Design review of a minibinder against an Amphibalanus amphitrite C-type lectin domain-containing protein

The binder covered a patch of hydrophobic side chains, bordered by a polar loop and the acidic residues of a helix, on a C-type lectin domain-containing protein from the barnacle Amphibalanus amphitrite. All structures and binding outcomes here were computed predictions, with no experiment behind them.

Target sequence: MKNPQHDRAALLCPDSNWVATGDGDCYLPLPGDLFKTTAEDAEVACRDFEPTATLPEVHNYEDQLTLDQLADGLAVWLGLYRDSEYDPWFWPSSNVSYYRWATDNPDEDIFLGDCAYTKDGYWYNMDCVNSTFSVVCFTTDEALEE

Starting binder, 83 residues: NLENMTEEERRELRKKEIEEIKEFIKEKLDEKLKKVESREKVEFIIEKMGELYDYIADKFLNDPNFSLEFAKRLVESLLKLLQ

Backbone model:
């Protein structure tokens, strides 16, 4: 007689290939040297693995540490985006209240720099459609329940 | 079910899975390369798929939670990205 809550805890993430942080967050680091692509294509790739998946969100220092560890020194796309240089930054799920921009970032000299990546604990803006970085996919137990 | 298998049975399953992923990669690679005219691009794609095979083989050996179905999804995803 298995407790249904125990079964759901074992299935907090889509499957055993996802890294669970224990607070409902799930990460899927793709092989970083092989899966370097644009932010736009990274979002498509993540949804192919899991329909609810997005690029990672960073809401506090602990999120940043987790992502840094999974990135293993590589530059990795964030789910951070804006509609234009005149618009605020957003996560897929919310407004942005925690910021980790590197010095002089966002850099408005970058043409159409409306996406962002993280490297070594800091954020940098970059175009969404030409520049390529590694991919970590992200979802939550709340999103999976929908 | 891997939980009910002896170590030897698990090793044999992993060997079969490695052969199956090799064949899957060859099939998908052949399909992809029919659409590619550049010799340099063909060589690049083959090199990247070889690197992915090495990653997958290592995961089969060292990660009991790594599945053949996920390996196939990695193969398909990488080939889609290597346009």
């Amino acid at each position: 007689m298995k407790n249904p809550q125990h079964d759901r805890a074992a299935l907090l993430c889509p499957d055993s290939n996802w890294v669970a942080t224990g607070d409902g967050d799930c990460y899927l680091p793709l092989p970083g040297d092989l899966f370097k692509t644009t932010a736009e294509d990274a979002e498509v790739a993540c949804r192919d693995f899991e329909p609810t998946a997005t690029l990672p969100e960073v809401h506090n220092y602990e999120d940043q540490l987790t992502l840094d560890q999974l990135a293993d020194g590589l530059a990795v796309w964030l789910g951070l985006y804006r509609d234009s240089e005149y618009d605020p930054w957003f996560w897929p799920s919310s407004n942005v209240s925690y910021y980790r921009w590197a010095t002089d970032n966002p850099d408005e000299d970058i043409f159409l720099g409306d996406c962002a990546y993280t490297k070594d604990g800091y954020w940098y803006n970059m175009d969404c459609v030409n520049s390529t970085f590694s991919v970590v996919c992200f979802t939550t137990d709340e999103a999976l329940e929908e | 079910n891997l939980e009910n298998m002896t170590e030897e049975e698990r090793r044999e399953l992993r060997k079969k899975e490695i052969e199956e992923i090799k064949e899957f990669i060859k099939e998908k690679l052949d399909e992809k390369l029919k659409k590619v005219e550049s010799r340099e691009k063909v060589e690049f794609i083959i090199e990247k798929m070889g690197e992915l095979y090495d990653y997958i083989a290592d995961k089969f050996l060292n990660d009991p939670n790594f599945s053949l179905e996920f390996a196939k999804r990695l193969v398909e995803s990488l080939l889609k990205l290597l346009q």

At the start, the binder's third helix laid F70, R73, L74, S77, L78 and L81 across the surface around target F35 and F49, and its K80 formed a salt bridge with target D48. From the second helix, E51 and L52 met target L34, and Y55 met target P31. In the connecting loop, binder N65 held target S16. Each candidate was made from the best design so far, called the current lead, and compared with it.

The swap K48R, in the binder's second helix, appeared inconsequential for predicted binding. Lysine only grazed target L34, and arginine did the same, so one long, positive side chain replaced another at the margin of the interface. The starting design remained the current lead.

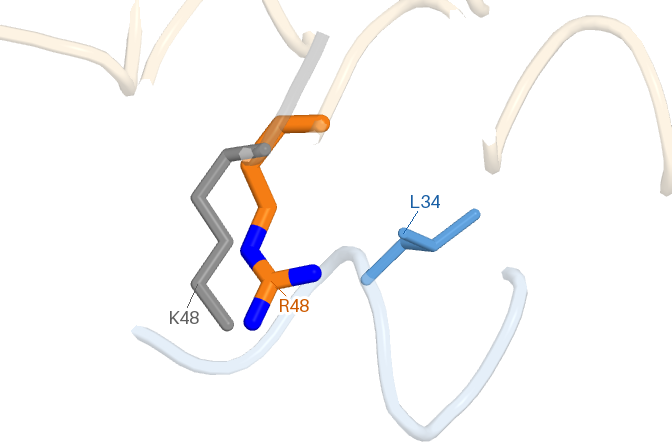
K48R beside target L34, with the old side chain in gray, the new one in orange and target residues in blue. In every panel, a dashed line is a polar contact in that particular model; the text counts only contacts that most of the models share.

A candidate carrying N65G, F66W, L78R and L81I was predicted to underperform the current lead by a wide margin. In the binder's loop, G65 kept the backbone hydrogen bond to target S16 but lost the packing, while W66 remained at the fringe of target N17. Binder R78 still lay against target F35 but traded packing on target L34 for a hydrogen bond to its backbone, and I81 added target D41 to its contacts. Binder Y55 also replaced L52 against target L34. A charge on this hydrophobic patch was a plausible cause, though no swap was isolated.

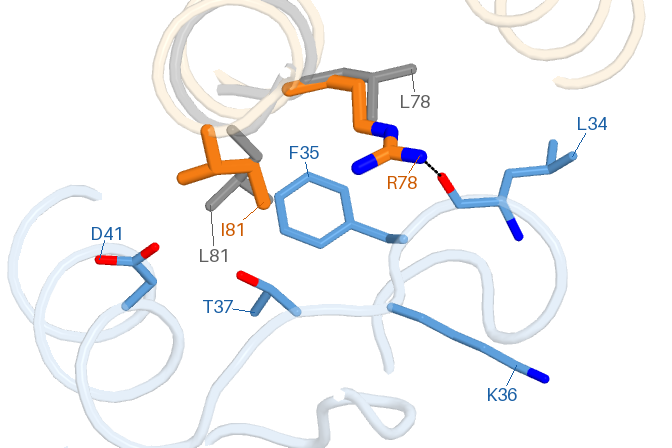
L81I and L78R with target L34, F35, K36, T37 and D41.

K80E, in the third helix, was computed to reduce affinity. The lysine's salt bridge with target D48 disappeared, and glutamate found no lasting partner. Putting a negative charge near an aspartate probably turned an attraction into a repulsion.

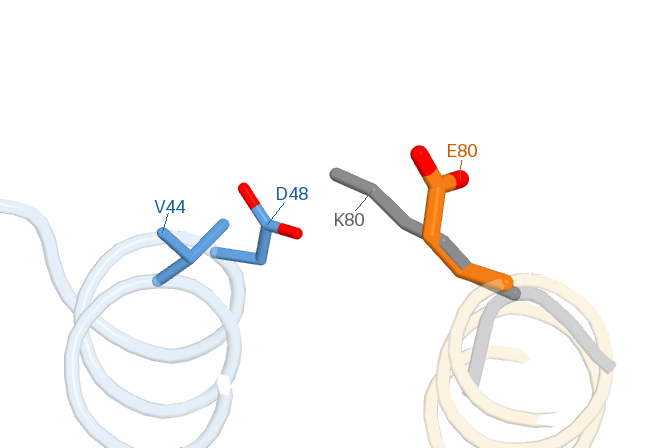
K80E with target V44 and D48.

The K80R variant seemed, in the model, to bind about as strongly as the current lead. Arginine preserved the salt bridge with target D48, suggesting that positive charge mattered more here than exact shape. Nearby, binder S77 gained packing and a hydrogen bond with target D48, while binder R73 lost its bond to that residue's backbone. The swap was not kept.

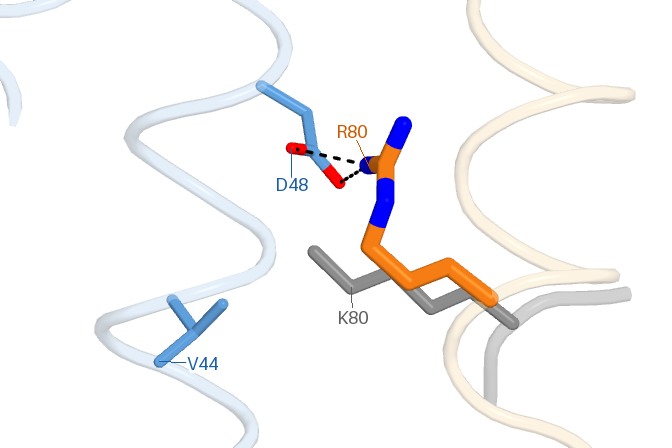
K80R with target V44 and D48.

When S67T was introduced into the loop before the third helix, predicted binding improved. Serine had only brushed target N17, whereas threonine hydrogen-bonded to it through both backbone and side chain. Threonine retains the hydroxyl and adds a methyl branch, which may have steadied the loop in a shape suited to the asparagine. This candidate became the current lead.

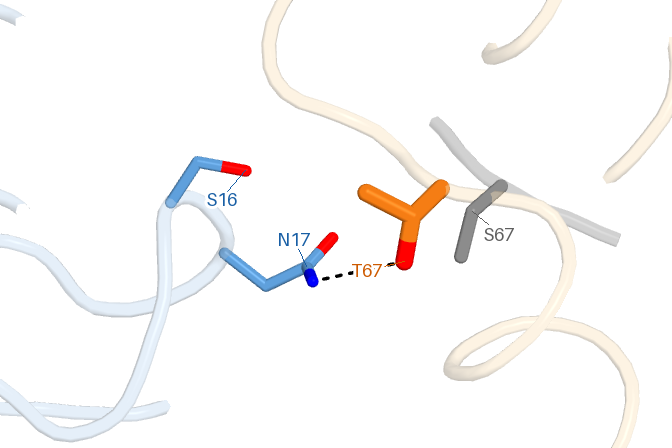
S67T with target S16 and N17.

L81P, near the end of the third helix, appeared severely detrimental to modelled binding. Leucine had rested on target F35 and T37, but proline only skimmed target D41, and binder L78 lost its hold on target L34 as well. Proline has little reach and lacks the amide hydrogen a helix uses, so it probably both uncovered the patch and distorted the helix end.

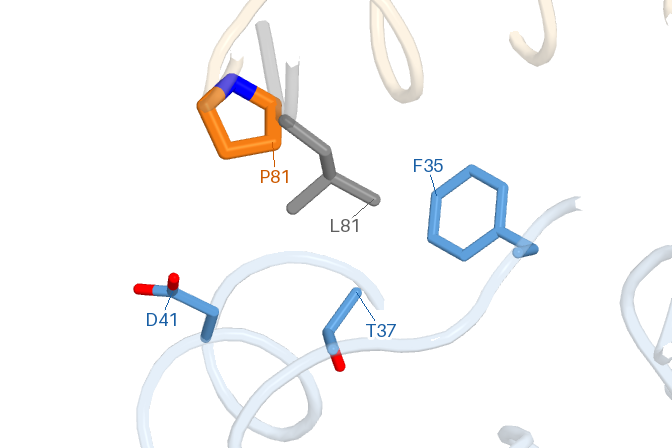
L81P with target F35, T37 and D41.

The binder carrying D54E, N65K, R73K and E76I outperformed the current lead in predicted binding. Its K65 kept the backbone hydrogen bond and packing with target S16. Binder K73 stayed against target F49 but gave up arginine's hydrogen bonds to the backbone of target D48 and F49. Binder positions 54 and 76, in the second and third helices, had no stable contact before or after. The contacts did not explain the gain, and no single swap could be credited. All four were carried forward with T67 as the current lead.

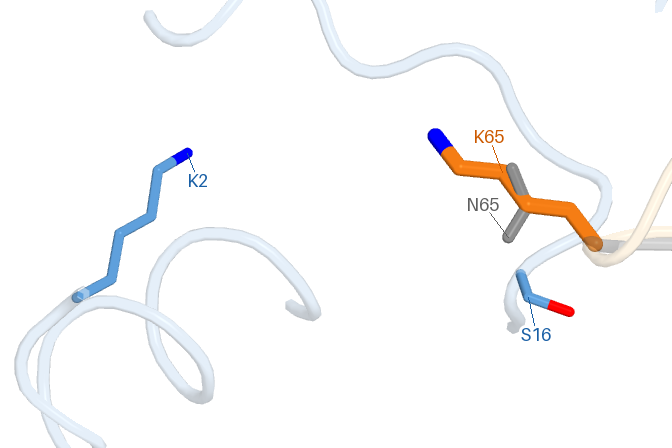
N65K with target K2 and S16.

E51Q, in the second helix, was predicted to be affinity-neutral. Glutamine leaned on target L34 just as glutamate had, suggesting that the contact relied on the carbon stem they share and had little use for the charge. The current lead kept E51.

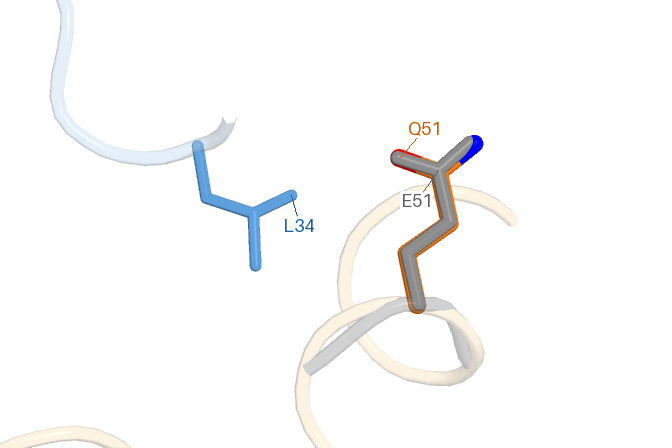
E51Q with target L34.

The S77T variant was expected to bind less strongly than the current lead. Within the third helix, threonine retained serine's contacts with target F35 and F49, reached target A45 and hydrogen-bonded to target D48. Farther away, however, binder T67 lost its backbone hydrogen bond to target N17. The extra methyl may have shifted the seating of the helix enough to cost more at the loop than it gained locally.

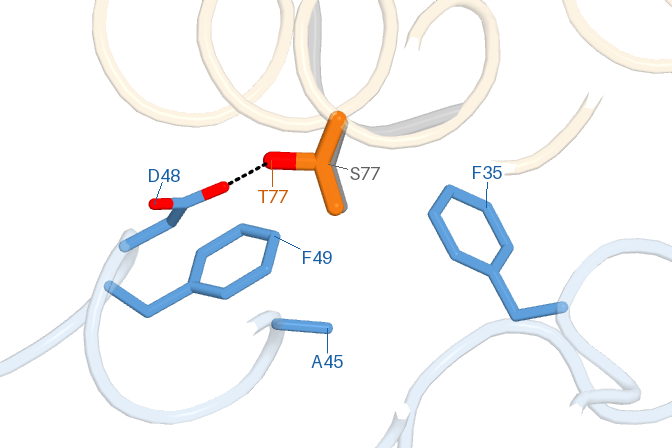
S77T with target F35, A45, D48 and F49.

When L74Y was placed in the third helix, computed binding declined. Tyrosine met target P31, F35 and F49 as leucine had. Binder F70 gained contact with target D15, and binder S77 gained packing and a hydrogen bond with target D48, but T67 lost its hydrogen bonds to target N17. The larger ring probably tilted the binder, and again added contacts did not appear to make up for a loosened loop.

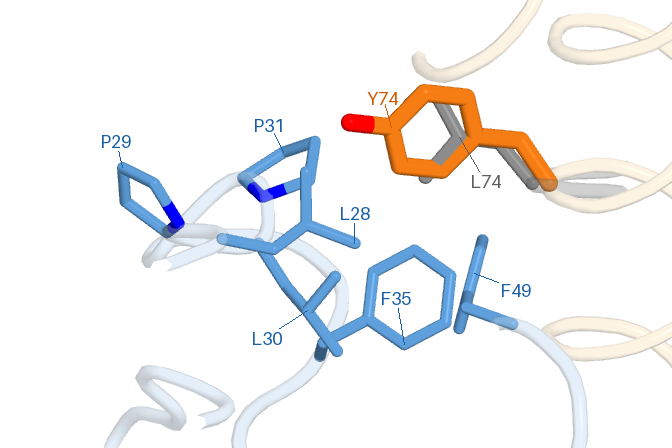
L74Y with target L28, P29, L30, P31, F35 and F49.

Together, T6S, T67E, A71G and K73I appeared detrimental to predicted binding. Glutamate at binder position 67 lost the hydrogen bonds to target N17 and made no lasting contact. Binder I73 lay against target D48 as well as F49, and binder S77 also engaged that aspartate, while positions 6 and 71 stayed out of contact. The lost loop bonds were a likely cause, although glycine could also have weakened the third helix, and the effects were not separated.

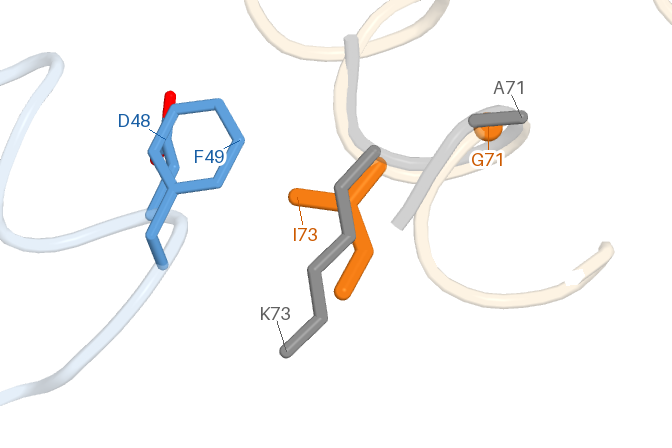
K73I and A71G with target D48 and F49.

A candidate with K16A matched the current lead in modelled binding. Neither lysine nor alanine at this site in the binder's first helix made steady contact with the target, so the interface had little to lose. The swap was not adopted.

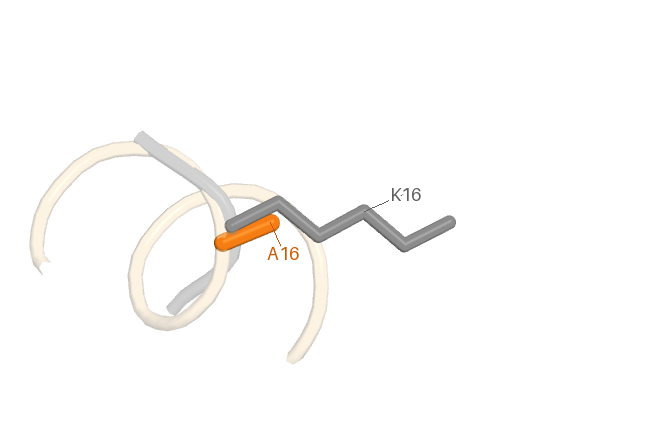
K16A, with no target residue near enough to draw.

E12K, also in the first helix, was computed to leave affinity about unchanged. The position had no persistent target contact with either charge, which probably explained why this reversal was tolerated when the one at binder K80 was not.

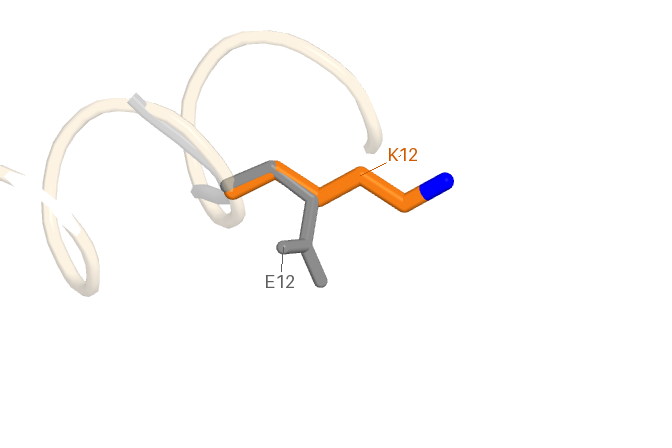
E12K, with no target residue near enough to draw.

The variant combining L13V, E51Q, F70L and L74Q was predicted to bind about as strongly as the current lead. Binder L70 kept phenylalanine's contacts with target N17, L28 and F49. Binder Q74 held target P31 and F49 but let go of F35, while binder S77 gained packing and a hydrogen bond with target D48, perhaps in compensation. Binder Q51 still met target L34, and V13 stayed off the interface. In this combination a flexible polar residue was tolerated at position 74, but nothing was carried forward.

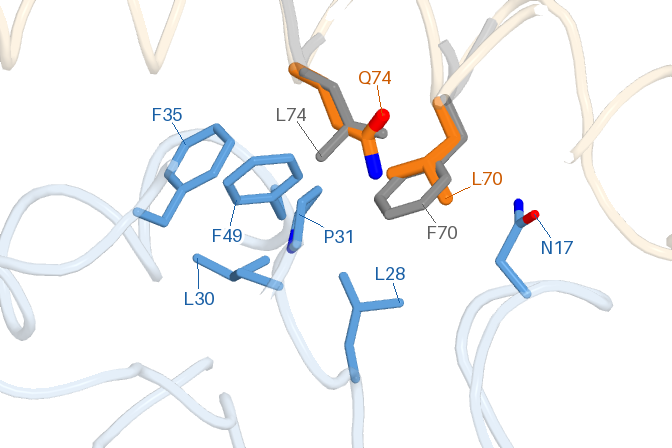
F70L and L74Q with target N17, L28, L30, P31, F35 and F49.

When L13V was introduced alone, predicted binding held steady. Neither side chain at this first-helix position engaged the target, suggesting that the swap had been a bystander in the previous candidate too.

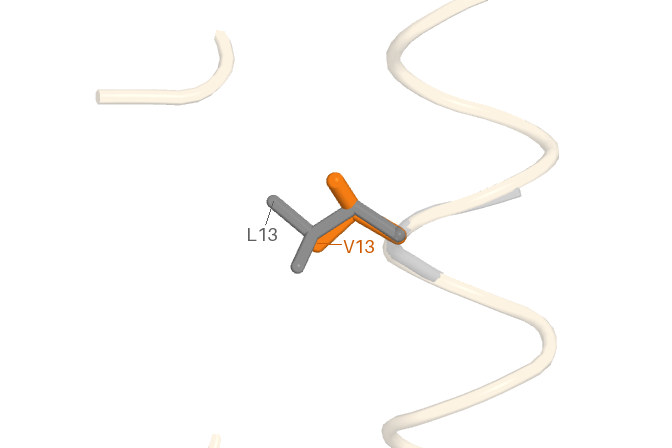
L13V, with no target residue near enough to draw.

The set E51V, T67L, F70L and L74F appeared strongly detrimental to computed binding. Binder L67, lacking a hydroxyl, rested on target D15 and made no hydrogen bond to target N17. Binder F74 added target L30 to the contacts leucine had made, while V51 and L70 kept their predecessors' partners. Both the lost loop bonds and the aromatic ring at position 74 echoed earlier setbacks, though neither could be singled out.

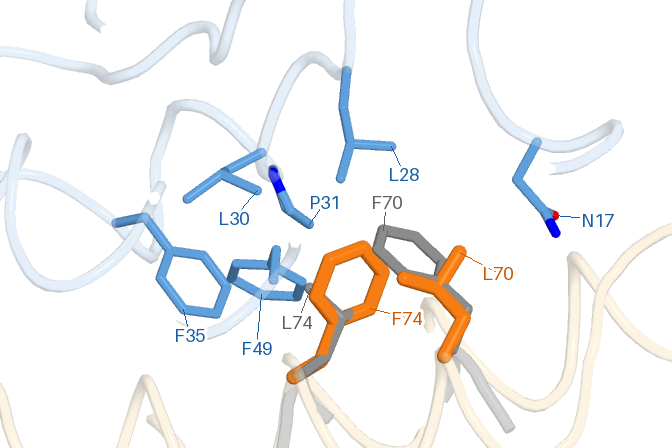
L74F and F70L with target N17, L28, L30, P31, F35 and F49.

The binder bearing E51K, Y55W, A57V and F70Q was modelled as roughly matching the current lead. In its second helix, K51 still met target L34, W55 still covered target P31, and position 57 remained out of contact. Binder Q70 preserved the contacts with target N17, L28 and F49. These sites seemed to accept different side chains that reached the same partners, and the current lead stood.

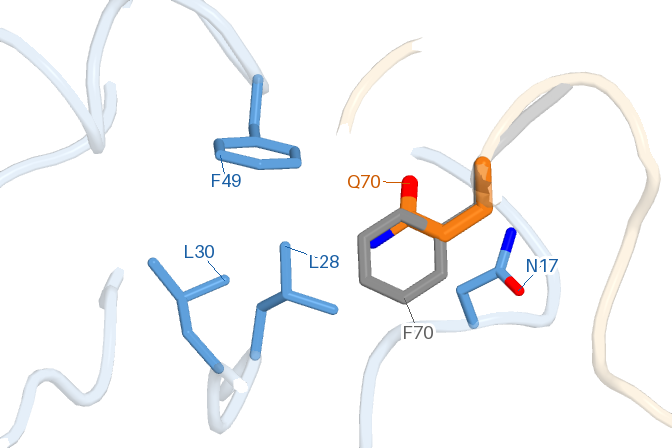
F70Q with target N17, L28, L30 and F49.

The combination of L52I, T67Y, K73V and L78Y was predicted to be sharply affinity-reducing. In the current lead, binder L52 and L78 had met target L34, with L78 also on target F35, while T67 bonded to target N17 and K73 lay on target F49. The variant could not be placed reliably on the target, so its contacts were unknown. Bulky tyrosines at both the loop and the hydrophobic patch may have prevented a fit, but that remained conjecture.

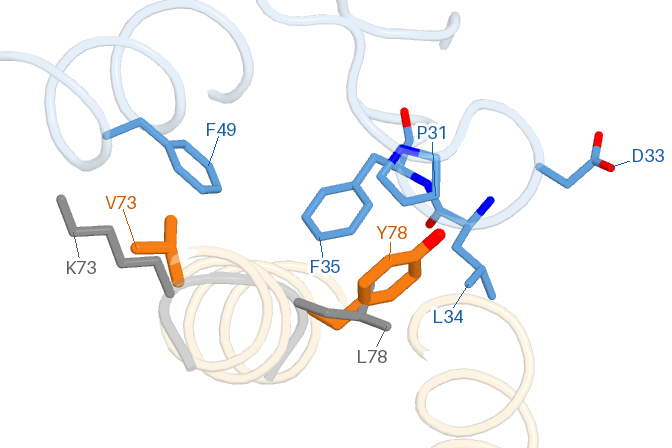
K73V and L78Y, laid onto the earlier design's pose, with target P31, D33, L34, F35 and F49.

The best design overall carried S67T together with D54E, N65K, R73K and E76I. It was predicted to bind far better than the starting design, and its interface was modelled with confidence.

Final sequence: NLENMTEEERRELRKKEIEEIKEFIKEKLDEKLKKVESREKVEFIIEKMGELYEYIADKFLNDPKFTLEFAKKLVISLLKLLQ

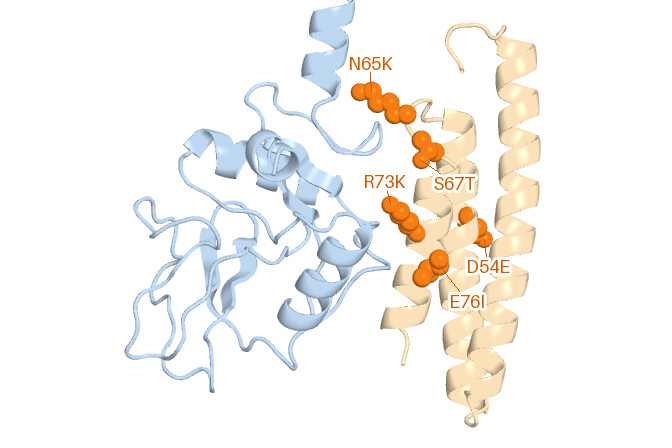
The whole final complex, with the target in pale blue, the binder in pale orange and the side chains that differ from the start as orange spheres.

The predictions favored a binder whose third helix covered target P31, L34, F35 and F49 with leucines at 74, 78 and 81 and a small serine at 77, supported by L52 and Y55 from the second helix. They also favored polar anchors on either side: threonine at binder position 67 for target N17, and lysine or arginine at 80 for target D48. Lysines at binder positions 65 and 73 met target S16 and F49, though their benefit was seen only within a group of swaps. There was latitude at binder position 51 and at the first-helix sites tried, and combinations tolerated tryptophan at 55, leucine or glutamine at 70 and glutamine at 74.

The predictions disfavored glutamate at binder position 80, proline at 81, threonine at 77 and tyrosine at 74. Phenylalanine at 74, arginine or tyrosine at 78 and larger replacements for T67 were also suspect, though only from combined swaps. Every candidate that lost hydrogen bonding between binder T67 and target N17 fared worse, even when it gained contacts elsewhere, so the predictions favored keeping that loop seated over adding bulk to the middle of the interface.